Variants of a minibinder against a fatty acid metabolism regulator

The starting design was a 73-residue minibinder that laid three helices and an N-terminal loop against a largely helical surface of its target, the fatty acid metabolism regulator protein from Pasteurellaceae.

The target sequence: MQNNNDILKAQSPAALAEEYIVKSIWQDVFPAGSNLPSERDLADKIGVTRTTLREVLQRLARDGWLTIQHGKPTKVNNIWDAAGPNIIETLIALDMQSAPLIIDNMLSLRSKMSESYIYEAVKNSPQKSTALFAELEQLQNTAQDYTEFDYQLFRQFTVVANKPFYRLIFNSLKGVYQRIGLLFFKEKKHRELTKQFYLEMQQICLEGNADAVVDCIRKHNLRSSTYWKAILERLPQNLSD

The starting binder: MLRSLFKMTPRERRELARAALELARSGGDPFQVELFAFAYVMSGPPDPELTEEERAFLERAARRFYRRFFRPF

Predicted complex (target, then binder):
């Protein structure tokens, strides 16, 4: 099975066209209900052949992003309709080609969710919050063990905070979390800096210092985002680390 | 490839949708309303036990969440 090295390689023309069009729909450059530019104009703008663009448009139409009409401009669908595209699956595909942007959004989401419930967990139950770090000394220095520890840490804070709907959401995202985590923790320096976050949060819990939670989480989010920018800058040069 | 990132049963999806509706009705945290709506909408088809009005509300809230967290690429 291919690993993340294939995700990090330079894009094909078809992948470039797909990414441009999907991101443009996401950003309302191509609004829902509007018409795309002609195939000729769009192919010229993206820098791909019309044959390549046509293949991409057909795939996006099959996936629900577009409606292709004979003799008429291609129409941008409303992604929020019940029969709309699977946005999450498309985000995963784009993550394979533009991972830092997707990962930044997921990190920001995790940060926003956890700021409130970890704050409440530490404020209301500092001893139970501290107990979540009991196995930190036994954490093995592998991507798999860090991924599992990280997932369980954030999820178990929802249990300590008694937030069953946040717990349900974390449970529902386990597969994505594990996939992203394995990618993040592949590099030793990412594991080392993340362990600094675990040690800092452990101390916050020991002291019952709930007021420090938000800044600690936001600092960790910013550092994690910086790692992705650095990885992206090195990817053409770093094919088999 | 996964079809949806949110793996929930129909019952879990309905509970999340109703939690979003109750939070909205009671003036609860808009972030939670929007997040719960987004997770419900993105995890499957419309739940038949919800009214048309309830489904429309959840779709609008999910759209606001999407704009906040997934549009600023």
């Amino acid at each position: 099975m291919q690993n993340n090295n294939d995700i990090l390689k330079a894009q094909s023309p078809a992948a470039l066209a797909e990414e441009y069009i999907v991101k443009s729909i996401w950003q309302d450059v191509f609004p829902a209900g509007s018409n795309l530019p002609s195939e000729r104009d769009l192919a010229d703008k993206i820098g791909v052949t019309r044959t390549t663009l046509r293949e991409v448009l057909q795939r996006l139409a099959r996936d629900g992003w577009l409606t292709i009409q004979h003799g008429k401009p291609t129409k941008v669908n409303n992604i929020w309709d019940a029969a709309g595209p699977n946005i999450i699956e498309t985000l995963i595909a784009l993550d394979m080609q533009s991972a830092p942007l997707i990962i930044d959004n997921m990190l920001s989401l995790r940060s926003k969710m956890s700021e409130s419930y970890i704050y409440e967990a530490v404020k209301n139950s500092p001893q139970k919050s501290t107990a979540l770090f009991a196995e930190l000394e036994q954490l093995q220095n592998t991507a798999q063990d860090y991924t599992e520890f990280d997932y369980q840490l954030f999820r178990q804070f929802t249990v300590v905070a008694n937030k069953p709907f946040y717990r349900l959401i974390f449970n529902s995202l386990k597969g994505v979390y594990q996939r992203i985590g394995l990618l993040f923790f592949k590099e030793k320096k990412h594991r080392e800096l993340t362990k600094q976050f675990y040690l800092e949060m452990q101390q916050i819990c020991l002291e019952g210092n709930a007021d420090a939670v938000v800044d600690c989480i936001r600092k960790h989010n910013l550092r994690s985002s910086t790692y992705w920018k650095a990885i992206l800058e090195r990817l053409p040069q770093n094919l088999s680390d | 490839m996964l079809r949806s990132l949110f793996k929930m049963t129909p019952r879990e999806r309905r509970e999340l949708a109703r939690a979003a509706l109750e939070l909205a009705r009671s003036g609860g945290d808009p972030f939670q309303v929007e997040l719960f709506a987004f997770a419900y909408v993105m995890s499957g088809p419309p739940d038949p036990e919800l009214t048309e009005e309830e489904r429309a509300f959840l779709e609008r809230a999910a759209r606001r969440f999407y704009r906040r967290f997934f549009r600023p690429f």

The binder's loop placed Leu5 and Phe6 on a patch including target Ile88, Leu173 and Val176. Its first two helices covered target Phe165, Tyr166, Leu168 and Ile169, while the third reached target Trp80, Asn105 and Leu109. All structures and effects here came from computational predictions, and none was confirmed by experiment. Each step mutated the incumbent, the best design up to that point, and was compared with it.

Step 1, E15M in the first helix, was predicted to be beneficial. The binder's Glu15 had only grazed target Phe165, whereas methionine packed against the ring, and binder Leu16 added a contact with target Leu168. A flexible nonpolar side chain probably suited that aromatic surface better than a carboxylate did. The mutation was carried forward.

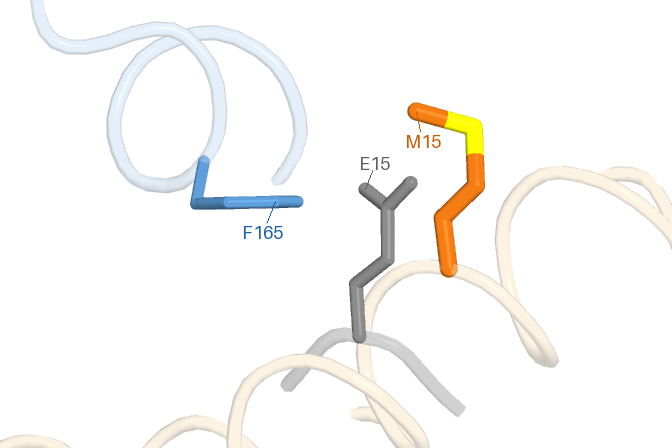
E15M beside target Phe165, with the old side chain in gray, the new one in orange and the target in blue. These views use one predicted model apiece and draw its polar contacts as dashes; the text counts only contacts that most of the models share.

Step 2, L35K/V41P in the second helix, gave a large predicted loss. Binder Leu35 had nestled among target Met113, Tyr166 and Ile169, while binder Val41 had no consistent partner in the incumbent. The variant could not be placed reliably on the target. Burying a charge and putting proline in a helix are both plausible causes, and this pair did not separate them.

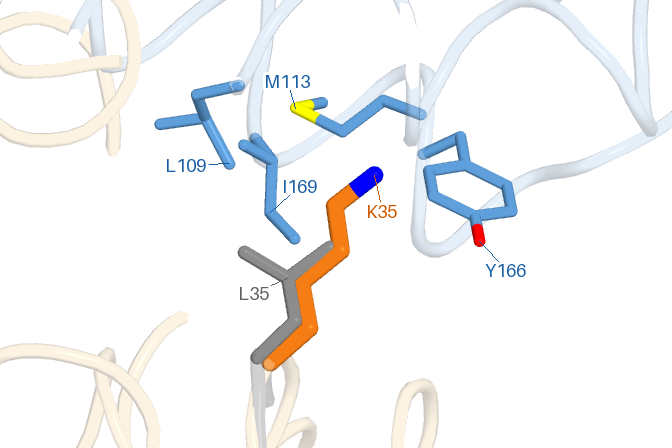
L35K overlaid on the earlier design's pose, with target Leu109, Met113, Tyr166 and Ile169.

Step 3, S4G in the N-terminal loop, ranked higher. The serine had made no lasting contact, and glycine only brushed target Asn78 and Trp80 as the binder settled into a different pose. Such light contact explains little, but glycine can adopt backbone angles that other residues resist, which may have helped the loop fit. This variant became the incumbent.

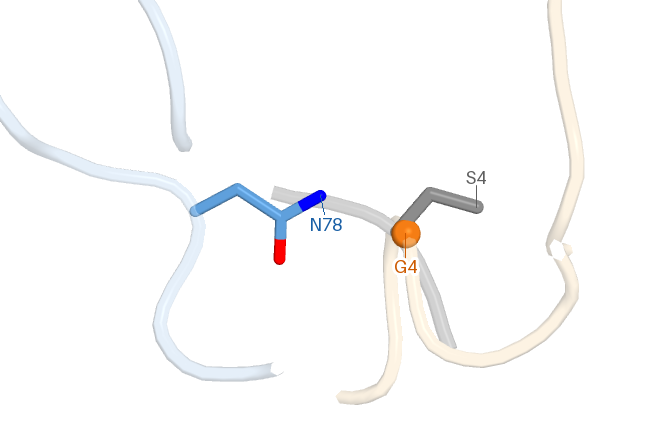
S4G near target Asn78, with the old binder overlaid on the new pose.

In step 4, R3Q/G4T was predicted to weaken binding. Binder Arg3 had skimmed target Asp28, Asn78 and Trp80, but glutamine found no regular partner. Threonine lay lightly against target Pro85, and the pose changed. Losing either the positive charge or the glycine's freedom could have been responsible.

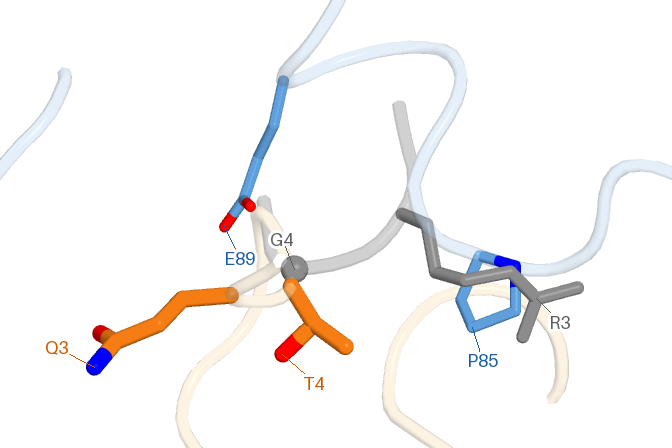
R3Q/G4T with target Pro85 and Glu89, shown in the new pose.

Step 5, K7R in the same loop, ranked lower. Binder Lys7 had formed a salt bridge with target Asp81 and a backbone hydrogen bond with target Ser172. Arginine kept the backbone bond, but the salt bridge disappeared and the binder moved. In this setting, conserving the charge was apparently not enough to conserve the pairing.

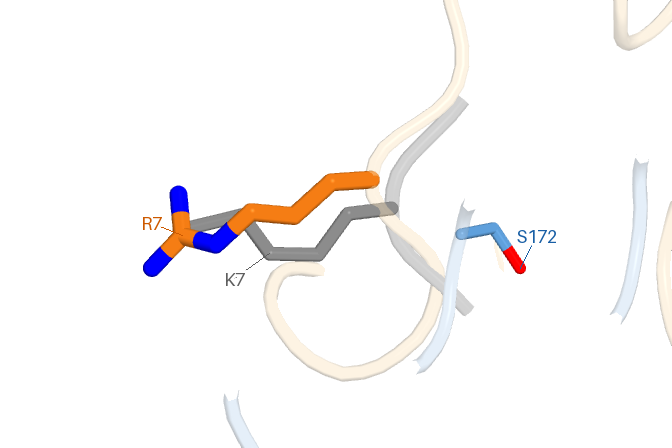
K7R beside target Ser172, shown in the new pose.

Step 6, Q32E/F69W in the second and third helices, brought a predicted gain. Binder Glu32 retained the glutamine's hydrogen bond to target Tyr166 and also packed against that residue. Binder Trp69 preserved the backbone hydrogen bond to target Asn105 and the contact with Leu109, while extending to target Ser108 and Lys112. The larger ring plausibly covered more of that helix, although either mutation could have supplied the gain. Both joined Met15 and Gly4 in the incumbent.

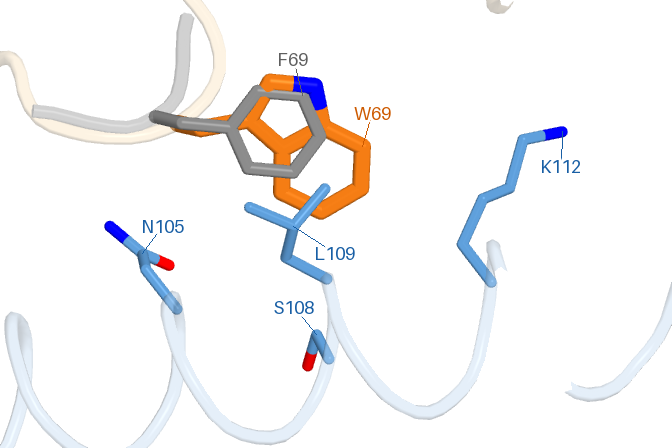
F69W with target Asn105, Ser108, Leu109 and Lys112.

Step 7, F6I/F73T, was predicted to be strongly deleterious. In the N-terminal loop, binder Phe6 had rested on target Ser172 and Leu173, and isoleucine kept only Leu173. At the C terminus, threonine gave up the contacts of binder Phe73 with target Trp26, Leu94 and Ile102. The pose also changed, releasing binder Met1, which in the incumbent packed against target Trp26 and made backbone hydrogen bonds to target Asp28 and Trp80. Both ends of the binder had therefore lost contacts.

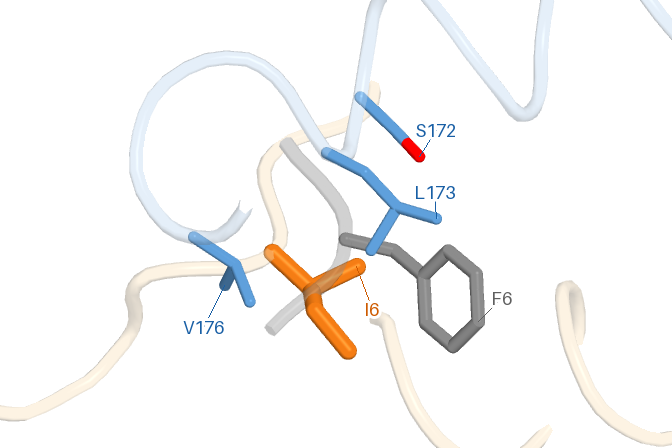
F6I with target Ser172, Leu173 and Val176, shown in the new pose.

Step 8, L5F in the N-terminal loop, produced a predicted loss. Binder Leu5 had sat against target Trp80, Leu173 and Val176, and phenylalanine traded Trp80 for Ile88. As the binder shifted, its second helix met target Trp80, but its Met1 lost the same contacts as before. The bulkier ring seemed to require a less favorable arrangement of the loop.

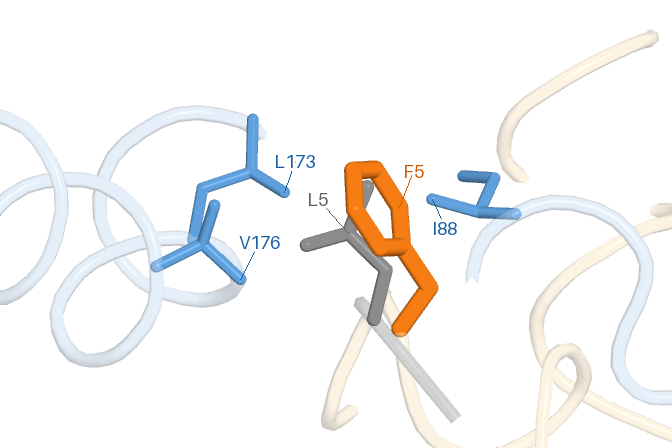
L5F with target Ile88, Leu173 and Val176, shown in the new pose.

Step 9, F70L in the third helix, was predicted to be neutral. The phenylalanine had contacted target Met106 and Leu109, whereas leucine leaned on target Asn105. Other contacts came and went: binder Glu32 gained a salt bridge with target Lys163, for example, while binder Leu5 left target Leu173. These exchanges may have balanced out, and the incumbent stayed.

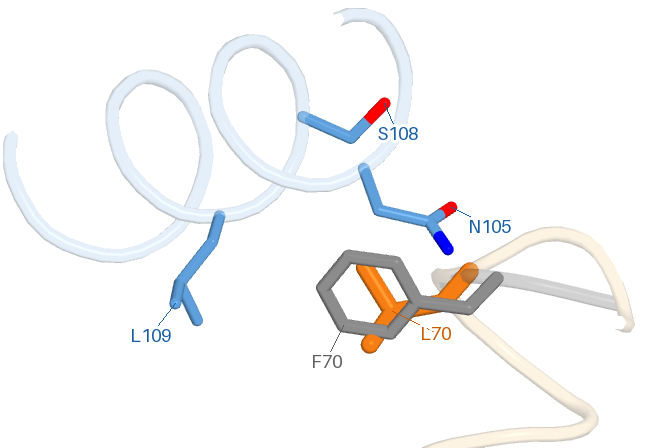
F70L with target Asn105, Ser108 and Leu109, shown in the new pose.

Step 10 repeated K7R, now alongside binder Glu32 and Trp69, and the ranking was essentially unchanged. This time arginine preserved both the salt bridge to target Asp81 and the backbone bond to target Ser172. Taken with step 5, that suggested the salt bridge mattered more than which basic residue supplied it. Lysine was retained.

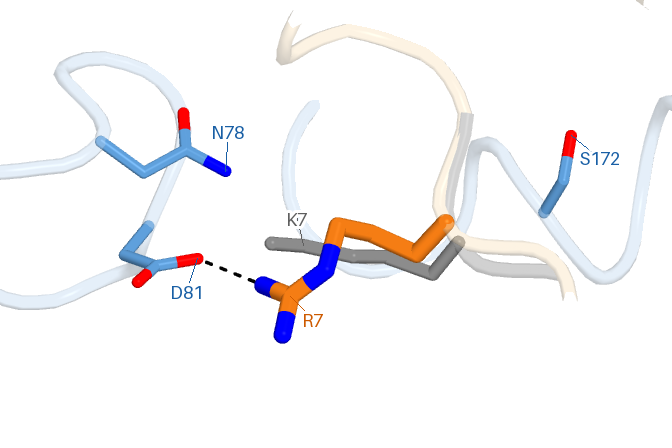
K7R with target Asn78, Asp81 and Ser172.

In step 11, F73Y at the C terminus gave neither a predicted gain nor a loss, and was not kept. Tyrosine failed to maintain the phenylalanine's packing against target Trp26, Leu94 and Ile102, while binder Pro72 picked up target Ser98. The terminal ring's contacts were perhaps worth less than they looked.

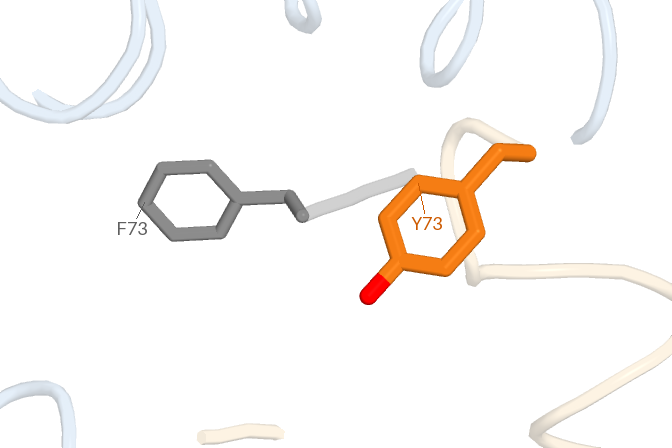
F73Y in the new pose, with no target residue near enough to draw.

Step 12, L2R/E32L, ranked far lower. Binder Leu2 had packed against target Trp80, but arginine merely grazed target Pro85 and Asn86. Binder Leu32 still touched target Tyr166, though its side chain could not form the hydrogen bond. The binder moved, and its Met1 again lost its hold. Removing a nonpolar contact at one site, a polar one at the other, or both could explain the drop.

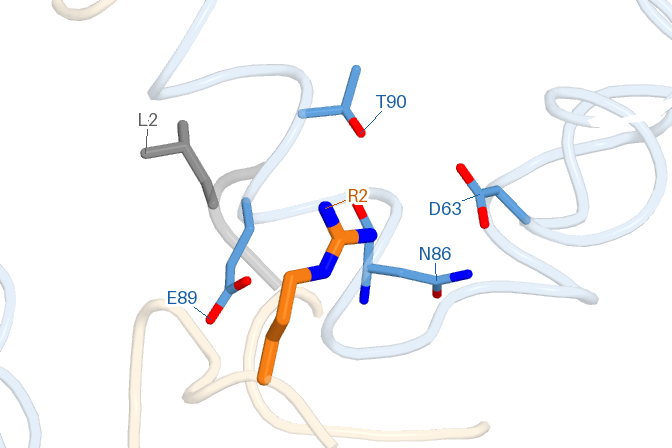
L2R with target Asp63, Asn86, Glu89 and Thr90, shown in the new pose.

Step 13 combined L5F/F73T and was predicted to weaken binding. In an altered pose, binder Phe5 met target Ile88, Ile92, Met106 and Leu173, abandoning the leucine's contacts with Trp80 and Val176. Binder Thr73 had no stable partner, and Met1 was dislodged. The outcome resembled that of L5F alone, so the threonine may have added little harm.

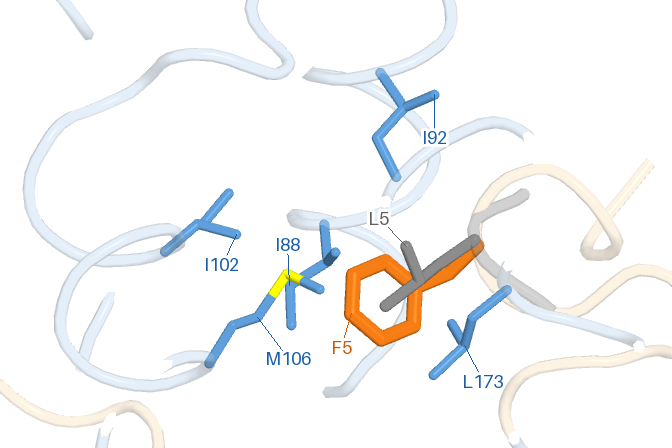
L5F with target Ile88, Ile92, Ile102, Met106 and Leu173, shown in the new pose.

Step 14, F6L/M8I in the N-terminal loop, led to a large predicted loss. Yet binder Leu6 still touched target Ser172 and Leu173, and binder Ile8 kept target Ser172 while adding Leu168. Elsewhere, binder Leu16 lost target Ile169. These modest changes did not account for so large an effect. Both variants that replaced binder Phe6 fared very poorly, hinting that its ring mattered, but each carried another mutation.

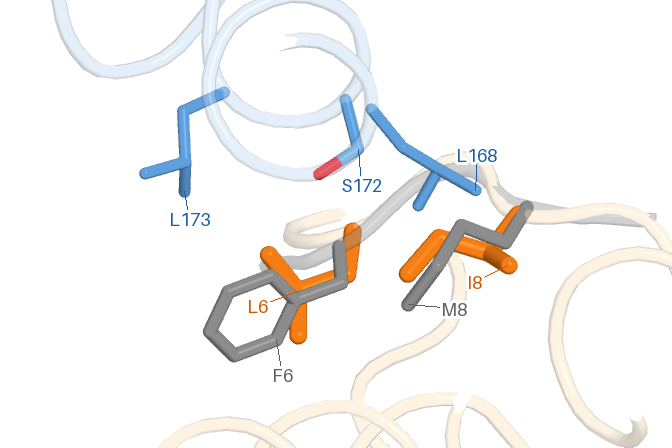
F6L/M8I with target Leu168, Ser172 and Leu173, shown in the new pose.

Step 15, F73Q, was predicted to be neutral and left the incumbent in place. Like tyrosine, glutamine let go of target Trp26, Leu94 and Ile102 without evident cost. That tolerance made F6I the likelier source of the loss in step 7, although threonine was never tested alone at binder position 73.

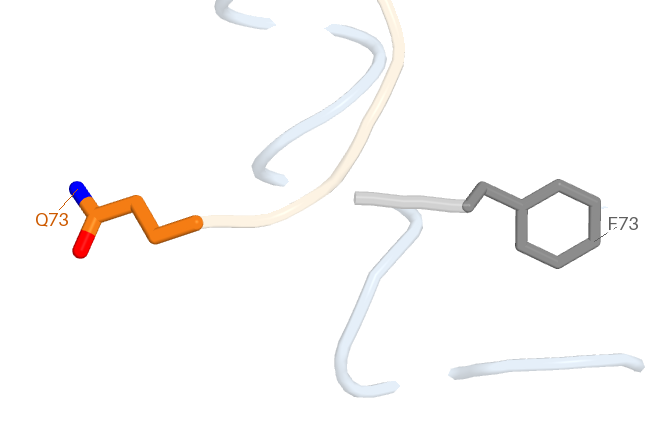
F73Q in the new pose, with no target residue near enough to draw.

In step 16, E12L/F36V was predicted to weaken binding greatly. In the first helix, binder Glu12 had lain against target Leu168, a contact that leucine did not sustain despite being more hydrophobic. In the second, binder Phe36 had spanned target Phe165 and Ile169, and valine reached only Phe165. The pose changed and binder Met1 lost its grip. The smaller valine may have left a gap, though its share of the loss was not isolated.

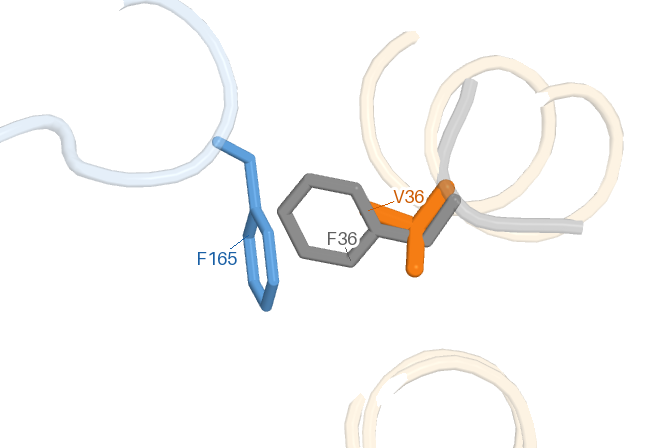
F36V beside target Phe165, shown in the new pose.

Step 17, R3N/L16F, ranked lower. Asparagine lost the contact between binder Arg3 and target Asp28. In the first helix, phenylalanine touched the same target residues as the leucine had, Phe165, Leu168 and Ile169, so its extra bulk reached no new partner. Either mutation might have caused the accompanying shift, which again displaced binder Met1.

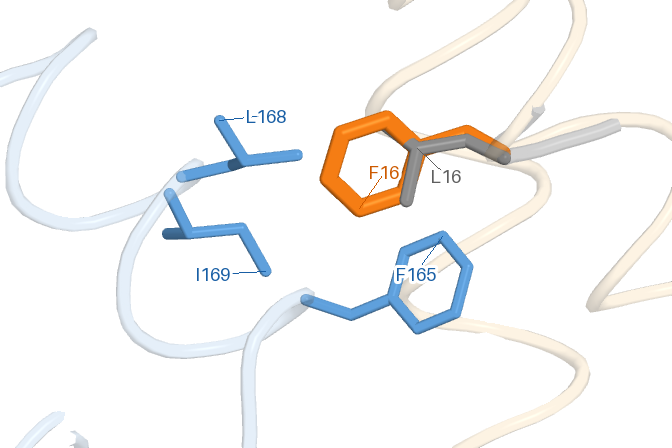
L16F with target Phe165, Leu168 and Ile169, shown in the new pose.

Step 18, R3S/K7R, was predicted to be deleterious. Binder Ser3 hydrogen-bonded to target Glu89 in place of the arginine's contact with target Asp28. Binder Arg7 kept its backbone bond to target Ser172 but made no salt bridge with Asp81. The new pose also dislodged binder Met1 and brought binder Glu59 near target Asp81. Exchanging an attraction for a repulsion probably contributed, and since K7R alone had been neutral in this incumbent, R3S or the combination was implicated.

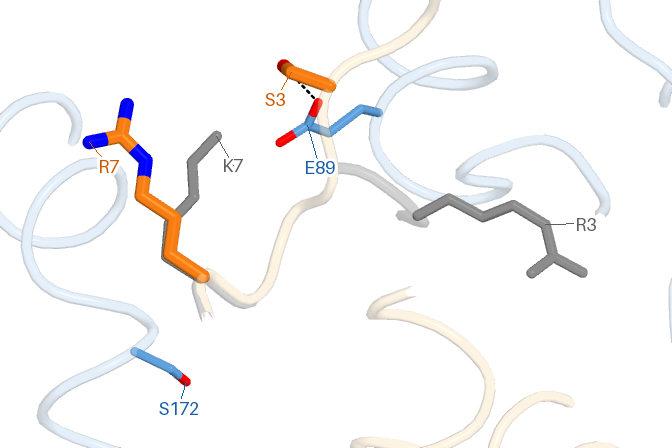
R3S/K7R with target Glu89 and Ser172, shown in the new pose.

The best design overall was the incumbent from step 6, carrying S4G/E15M/Q32E/F69W. It ranked far higher than the start, and its interface was predicted with confidence.

Its sequence: MLRGLFKMTPRERRMLARAALELARSGGDPFEVELFAFAYVMSGPPDPELTEEERAFLERAARRFYRRWFRPF

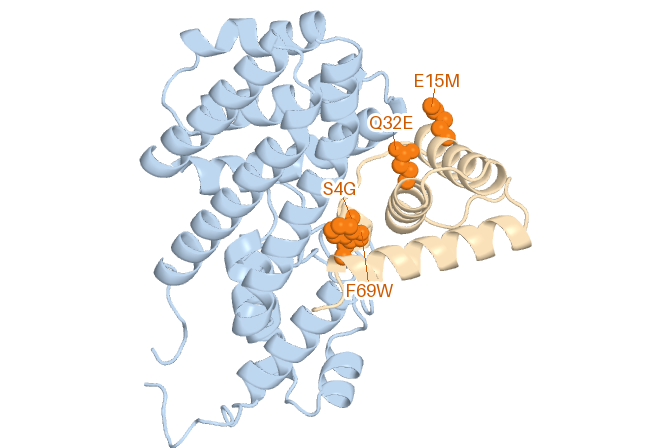
The whole final complex, with the target in pale blue, the binder in pale orange and the side chains that differ from the start as orange spheres.

What did this target want from a binder? The predictions favored nonpolar cover for target Phe165, Tyr166, Leu168 and Ile169, supplied by binder Met15, Leu16, Leu35 and Phe36. They also favored a hydrogen-bonding glutamate at binder position 32, facing target Tyr166, together with a broad tryptophan ring at position 69, lying across target Ser108, Leu109 and Lys112.

In the binder's N-terminal loop, the predictions favored glycine at position 4, leucine over phenylalanine at 5, and a basic residue at 7 that kept its salt bridge to target Asp81. Paired mutations gave less direct support for keeping the binder's nonpolar Leu2, basic Arg3 and aromatic Phe6. By contrast, binder position 70 tolerated leucine, and position 73 accepted tyrosine or glutamine.

The predictions argued against variants that put charge into the hydrophobic patch and proline into a helix, or that shrank the aromatic residues at binder positions 6 and 36. The most frequent warning sign was a shifted pose that pulled binder Met1 away from target Trp26, Asp28 and Trp80: every such variant ranked lower, even when it gained contacts elsewhere.